# A nanobody against a putative pre-16S rRNA nuclease

The target, a putative pre-16S rRNA nuclease from Bacillota: MKAMGLDIGSVTIGVALSDALKMIANAYTVIRYQTEGDEVIQQIVDIIVENEVDEIVIGMPYHMNKDESEGCLRSKRFKEAIEKKIKVKISFMDERLSTVSAQKSLIDFDLSRKKRKKIVDKIAATIILQNYLDARK

The starting nanobody, numbered sequentially along its chain: QVQLVQSGGGLVQAGGSLRLSCAASVRLSSFLSIGWYRQAPGKQRELVADIISGDEEIYADSGKGRFTISRDNAKNTVYLQMNRLKPEDTAVYYCHALWLGGGFRSAWGQGTQVTVSS

Predicted starting complex, target first:
């Protein structure tokens, strides 16, 4: 049984999957969508079933002052919608610290701040999932 | 182990063109970024051009409009086309790749000299 990480944006959803031992997170796909609805939720459910996923972590993009953003409300809506269709454990993880830590790790590679942000944005779901897996060890 | 093998480069007169190549030992889709840096004598290494996550191209101002990064996924190769070369483009050019493998990892190509004479 695998774990899945979700980075739910307004028009895209980053998806990461773990190995069967839940040790290493890997990027899996990006779902593009225009409206929140059954179609995008069913795509997520199809990935859950096809890959035998039994737990999910969803990123919570809190503001730096820890107030909930529109992205946090969206993540909660997706959790509720997924739970209506399939029984799976869903957790949230604060993605502010995960992405800040990833950007700091990239400083050692002599990359501009703009490039570091672009890279982190592309792999956010993978970072969220990996930090979730690491924290429970 | 990721290896980057560079080819191309050499001596060219100002106004001329060169194409640099960088062949990777793995598929280009494995990289978070792959691109080109250069280092002139007595100067810090600087970005020239980069492809991020397979699609987004970034160019440094110094070569913008003259340099084009491209790729051939079938050959696992990235190219830098340099047109209208200037003496200030003289440098050692390095291919660089970044990927995620249990942490951030990177590799550099061996470097190739580009010399632009006036």
């Amino acid at each position: 049984m695998k774990a899945m990480g979700l980075d739910i944006g307004s028009v895209t959803i980053g998806v990461a999957l773990s190995d069967a031992l839940k040790m290493i997170a890997n990027a899996y796909t990006v779902i593009r969508y225009q409206t929140e609805g059954d179609e995008v939720i069913q795509q997520i459910v199809d990935i859950i079933v096809e890959n035998e996923v039994d737990e999910i972590v969803i990123g919570m993009p809190y503001h730096m002052n820890k107030d909930e953003s529109e992205g946090c409300l969206r993540s909660k809506r997706f959790k509720e919608a997924i739970e209506k269709k399939i029984k799976v454990k869903i957790s949230f993880m604060d993605e502010r610290l995960s992405t800040v830590s990833a950007q700091k790790s990239l400083i050692d590679f002599d990359l501009s701040r703009k490039k570091r942000k672009k890279i982190v944005d592309k792999i956010a779901a993978t970072i969220i999932l990996q930090n979730y897996l690491d924290a429970r060890k | 182990q990721v290896q980057l093998v560079q080819s191309g480069g050499g001596l060219v007169q100002a106004g001329g063109s060169l194409r640099l190549s960088c062949a990777a030992s793995v598929r280009l889709s494995s990289f978070l970024s792959i691109g080109w840096y250069r280092q002139a004598p007595g100067k810090q290494r600087e970005l020239v051009a980069d492809i991020i996550s397979g699609d987004e191209e970034i160019y440094a101002d110094s070569g913008k409009g003259r340099f084009t990064i491209s790729r051939d996924n079938a050959k696992n190769t990235v190219y830098l086309q340099m047109n209208r070369l200037k003496p200030e483009d003289t440098a050692v050019y390095y291919c660089h790749a970044l990927w995620l493998g249990g942490g951030f990892r990177s590799a550099w190509g061996q470097g190739t000299q580009v010399t632009v004479s006036s």

All structures and outcomes here were computed, not measured.

## CDR2 and the target's lysines

The first design carried Asp50→Lys and Glu56→Gln in the nanobody's CDR2, where Asp50 formed a salt bridge with target Lys115 and Glu56 with target Lys118. It ranked lower than the start. No reliable pose emerged, plausibly because both acids were gone and a positive charge now faced the lysines.

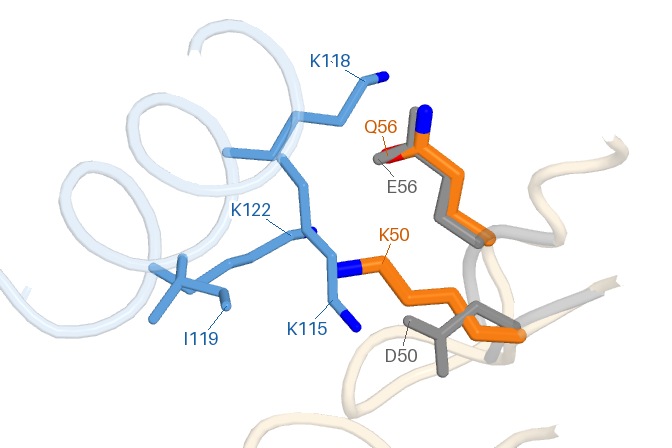
Asp50→Lys and Glu56→Gln overlaid on the earlier pose near target Lys115 and Lys118, with old side chains gray, new ones orange and target residues blue. Only one of the repeated predictions is pictured each time, with dashes for its possible hydrogen bonds; the discussion ignores those that don't recur across predictions.

Next, Asp50→Lys came with Arg105→Tyr, at a CDR3 position that grazed target Phe109. This too ranked lower, and its pose was uncertain. The shared charge reversal beside Lys115 was the likely cause, though it was never tested alone.

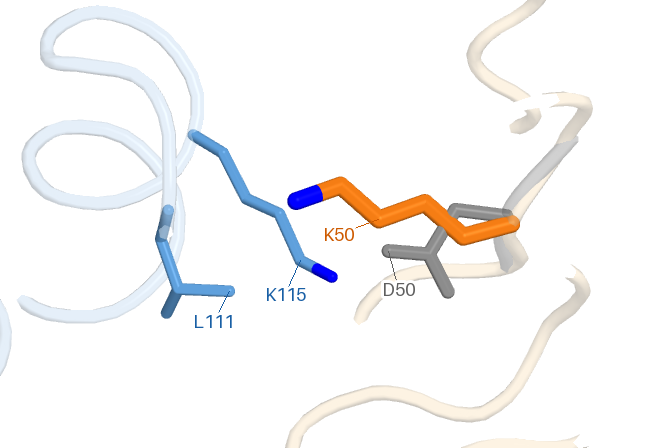
Asp50→Lys overlaid on the earlier pose, with target Leu111 and Lys115.

## Hydrophobic contacts across the loops

Leu32→Val shortened a CDR1 side chain resting on target Ile119 and Ile123, while Ile58→Phe enlarged a CDR2 side chain lying against target Lys118. The ranking was essentially unchanged, so the start remained the working design. Without a dependable pose, little could be said about either mutation.

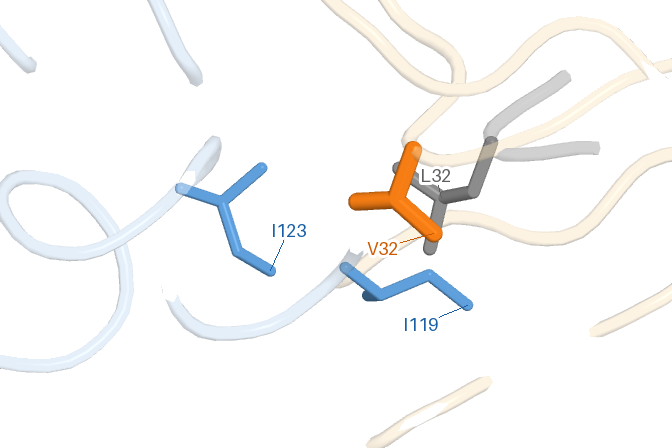
Leu32→Val with target Ile119 and Ile123.

Then came Glu56→Asp, shortening the acid paired with Lys118, together with Leu100→Phe and Arg105→His in CDR3. Leu100 had only brushed target Thr126, and Arg105 target Phe109. This design ranked higher and became the working design. Phe100 spread across target Ile123, Thr126, Ile127 and Gln130, Asp56 paired with target Lys118 and Lys122, and His105 stayed peripheral. The ring probably covered surface that leucine could not, although the shorter acid may also have helped.

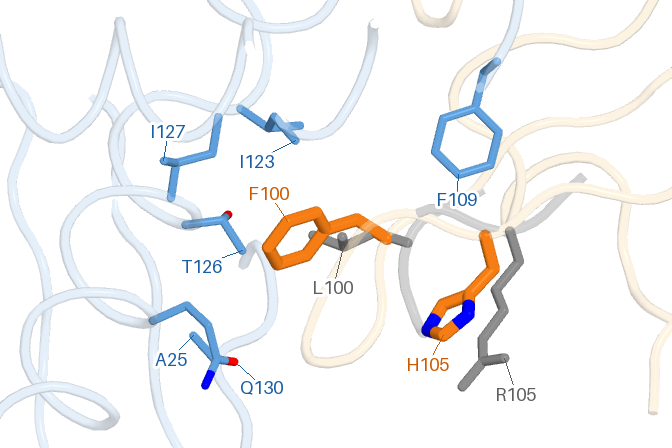
Leu100→Phe and Arg105→His with target Phe109, Ile123, Thr126, Ile127 and Gln130.

Ile58→Glu and Ser106→His followed. By now Ile58 only skimmed Lys118, while Ser106 in CDR3 sat against Phe109. The pair ranked higher and was carried forward. His106 kept the Phe109 contact, and Glu58 lay lightly against target Ser112 and Lys115. The nanobody's framework Tyr37 gained a hydrogen bond to the backbone of target Asp110, though Asp56 lost Lys122. Another acid near the lysines and a ring beside Phe109 were both plausible contributors.

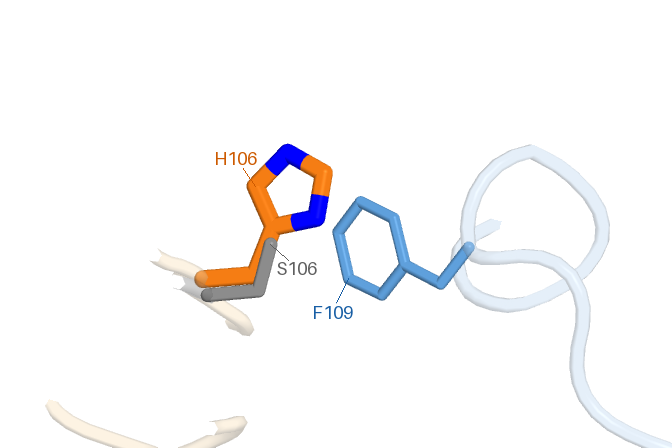
Ser106→His with target Phe109.

## The aromatic residues of CDR3

The next design combined Asp56→Glu, at the salt bridge to Lys118, with Phe100→Ile, on the patch from Ile123 to Gln130. It ranked far lower. Glu56 bridged both Lys118 and Lys122, but Ile100 reached only Thr126. With the charge pairing intact, the lost ring seemed the likelier explanation.

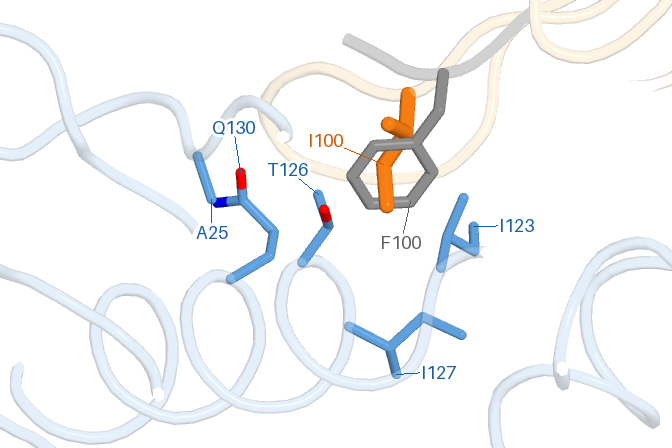
Phe100→Ile with target Ile123, Thr126, Ile127 and Gln130.

Phe104→Gln and His105→Tyr changed neighboring CDR3 residues. Phe104 nestled among target Ala102, Leu106, Phe109, Ile119 and Ile123, whereas His105 just grazed Phe109. The ranking fell far lower, and the complex could not be placed with confidence. A polar amide would be a poor match for such a hydrophobic site, though Tyr105 may have shared the blame.

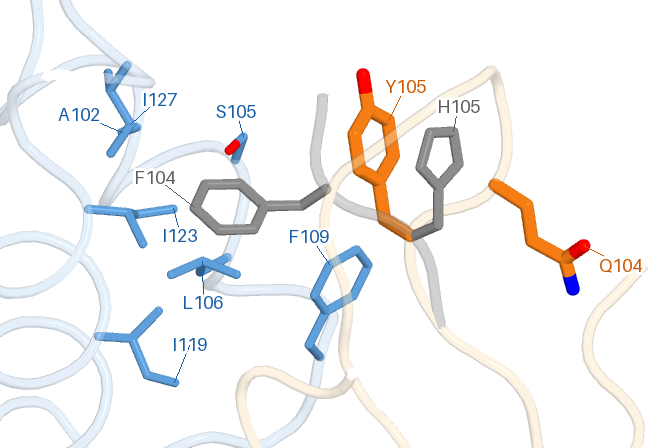
Phe104→Gln and His105→Tyr overlaid on the earlier pose, with target Ala102, Leu106, Phe109, Ile119 and Ile123.

With Asp56→Asn and Phe100→Met, the acid facing Lys118 became neutral and the ring over Ile123 to Gln130 became a flexible chain. The result ranked lower. Asn56 made no lasting contact, although the nanobody's Asp55 took over the salt bridge. Met100 retained Thr126, Ile127 and Gln130 but missed Ile123, suggesting that it only partly replaced the ring.

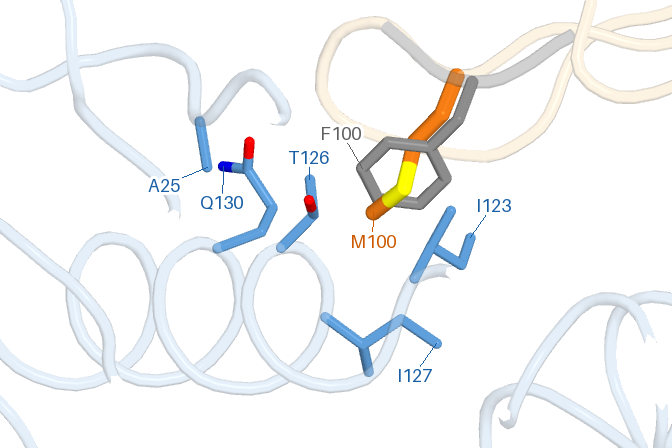
Phe100→Met with target Ile123, Thr126, Ile127 and Gln130.

## CDR1 and the rim of the interface

Ser30→Asp in CDR1 and Glu57→Leu in CDR2 altered two residues with no consistent target contact. The design ranked higher, and both mutations were kept. Neither new side chain engaged the target. Elsewhere, the nanobody's Leu98 gained target Leu111 and Phe104 gained Ile127, while Tyr37 lost its hydrogen bond to Asp110. The effect may have been indirect, as the contacts did not clearly explain it.

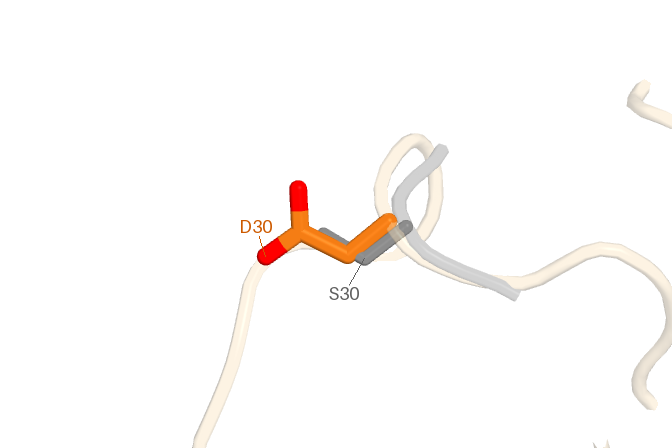
Ser30→Asp, with no target residue close enough to be drawn.

Leu32→Glu put an acid where leucine met Ile119 and Ile123, and Gly101→Leu added a side chain where CDR3 brushed target Ile24. This combination ranked higher and became the working design. Glu32 lay against the same isoleucines, presumably through its methylene groups, and Leu101 still only brushed Ile24. The contacts left the gain unexplained, though extra negative charge might have suited this lysine-rich surface.

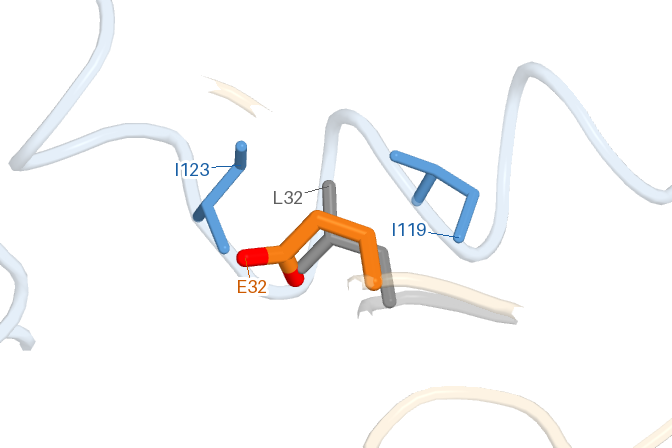
Leu32→Glu with target Ile119 and Ile123.

## The center of the interface

The following design carried Ile52→Glu and Phe104→Leu. Ile52 in CDR2 leaned on Lys118 and Ile119, and Phe104 touched Ala102, Leu106, Ile119, Ile123 and Ile127. It ranked far lower. Glu52 formed salt bridges with Lys115 and Lys118 but left Ile119, and Asp56 switched from Lys118 to Lys122. Leu104 kept Ala102 and Leu106 and met target Ser105 and Phe109, yet lost the isoleucines. New charge pairs apparently could not make up for the lost hydrophobic contact.

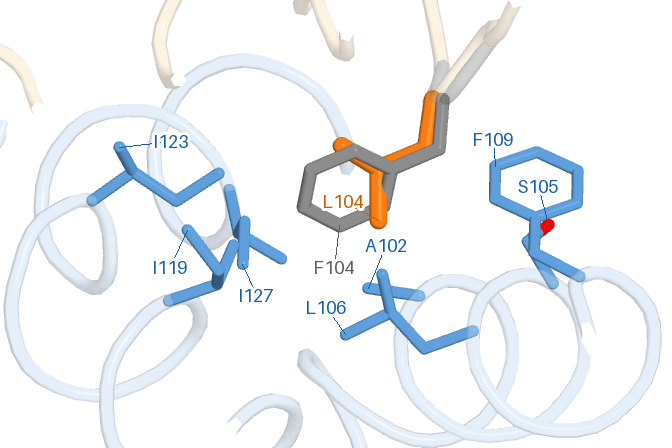
Phe104→Leu with target Ala102, Ser105, Leu106, Phe109, Ile119, Ile123 and Ile127.

Ile52→Thr was paired with Leu98→Pro. Ile52 contacted Lys118 and Ile119, while Leu98 in CDR3 sat among Leu106, Phe109, Leu111 and Ile119. Their replacement ranked far lower and gave no trustworthy pose. Both mutations removed hydrophobic bulk around Ile119, and proline may also have distorted the base of CDR3.

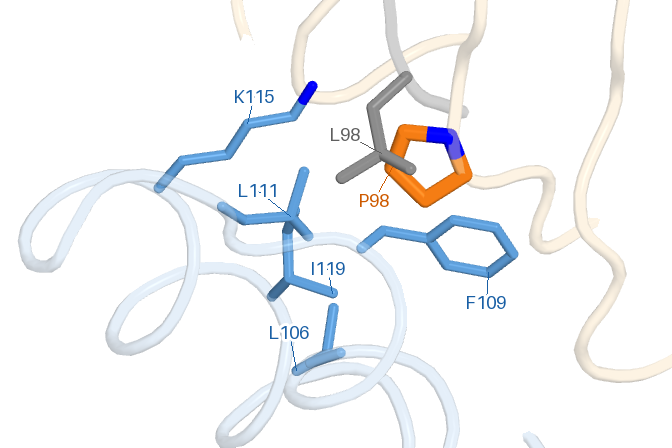
Leu98→Pro overlaid on the earlier pose, with target Leu106, Phe109, Leu111, Lys115 and Ile119.

Ser33→Tyr replaced a CDR1 residue hydrogen-bonded to Lys115, and Phe100→Leu restored the original residue facing the Ile123 to Gln130 patch. The design ranked far lower. Tyr33 traded the hydrogen bond for contact with Leu111 and Ile119, while the nanobody's Leu98 lost Leu111 and Glu32 lost Ile119. Leu100, like isoleucine before it, reached only Thr126. Crowding by the tyrosine and poorer coverage at position 100 could both have mattered.

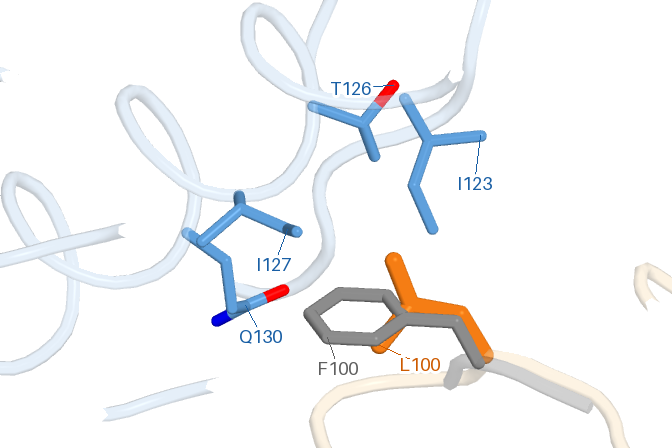
Phe100→Leu with target Ile123, Thr126, Ile127 and Gln130.

## The tip of CDR3 and its CDR1 neighbor

Phe100→Trp, Gly102→Pro and Phe104→Leu were made together. Phe100 covered Ile123 to Gln130, Gly102 skimmed target Ile24, Gln130 and Asp134, and Phe104 lay between Leu106 and the target's isoleucines. The trio ranked lower. Trp100 preserved the old contacts and added a hydrogen bond to the backbone of target Ala25, and Pro102 settled against Ile24 and Gln130. Leu104, however, lost Ile119 and Ile127. That loss may have outweighed the gains, so tryptophan itself could not be judged.

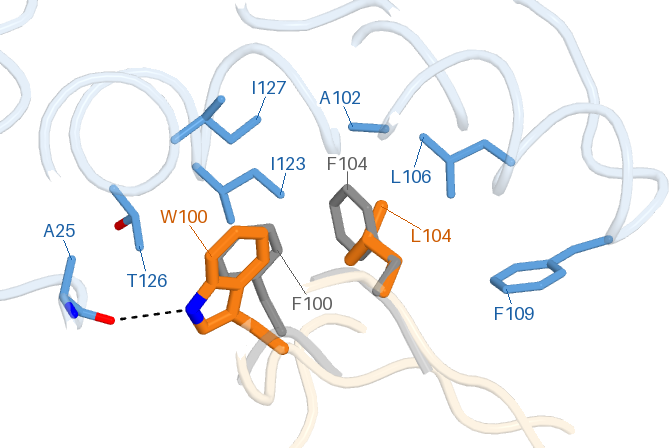
Phe100→Trp and Phe104→Leu with target Ala25, Ala102, Leu106, Phe109, Ile123, Thr126 and Ile127.

Glu32→Phe and Leu101→Tyr introduced rings where Glu32 met Ile119 and Ile123 and Leu101 grazed Ile24. The outcome was a far lower ranking. Phe32 touched the same isoleucines and Tyr101 sat more firmly on Ile24, while the nanobody's Glu58 lost a salt bridge it had acquired with target Lys114. Added bulk or lost negative charge might have been responsible, but the contacts offered no clear answer.

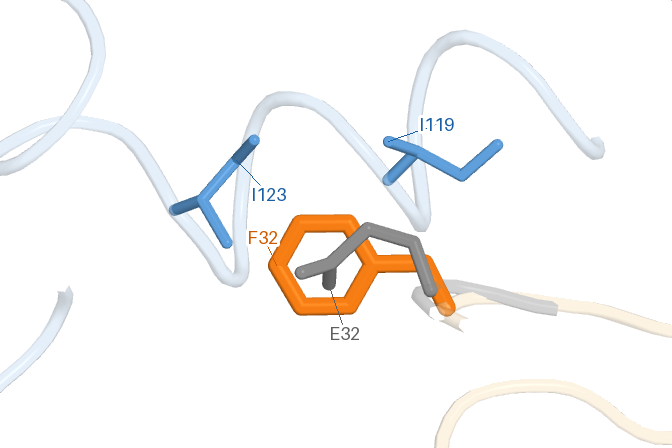
Glu32→Phe with target Ile119 and Ile123.

## What the predictions favor

The best design overall was the one that introduced Leu32→Glu and Gly101→Leu: QVQLVQSGGGLVQAGGSLRLSCAASVRLSDFESIGWYRQAPGKQRELVADIISGDDLEYADSGKGRFTISRDNAKNTVYLQMNRLKPEDTAVYYCHALWFLGGFHHAWGQGTQVTVSS

It also retained Ser30→Asp, Glu56→Asp, Glu57→Leu, Ile58→Glu, Leu100→Phe, Arg105→His and Ser106→His. It ranked far higher than the start, with a confidently predicted interface.

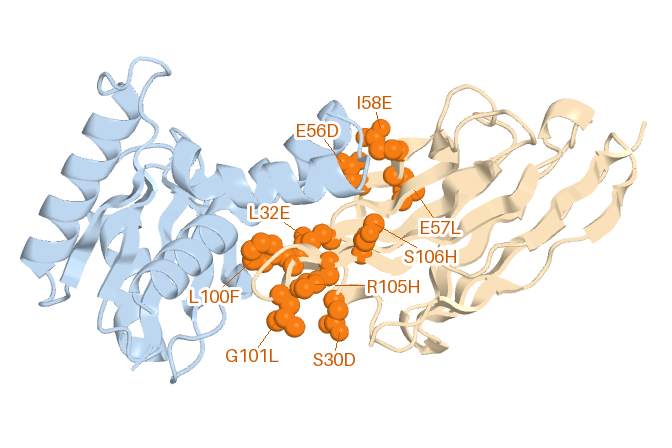
The final complex, with the target pale blue, the nanobody pale orange and side chains that differ from the start as orange spheres.

The predictions favored hydrophobic CDR3 side chains against the target's helices. The nanobody's Phe100 covered Ile123, Thr126, Ile127 and Gln130, and its Phe104 spanned Ala102, Leu106, Ile119, Ile123 and Ile127. Its Leu98 and Ile52 closed around target Ile119, with His106 beside target Phe109.

Next to that patch, they favored acids facing the target's lysines: Asp50 for Lys115, Asp56 for Lys118, and Glu58 for Lys114 and Lys118. The nanobody's small Ser33 and Ser53 met Lys115 and Lys122, and its Glu32 lay along Ile119 and Ile123.

Since mutations always came in groups, the cautions rest on patterns. The predictions argued against a positive charge at nanobody position 50, nonaromatic residues at 100 or 104, polar residues at 52, proline at 98, and bulky rings at 32 or 33. Above all, they favored keeping the hydrophobic center intact, even where giving it up offered new salt bridges.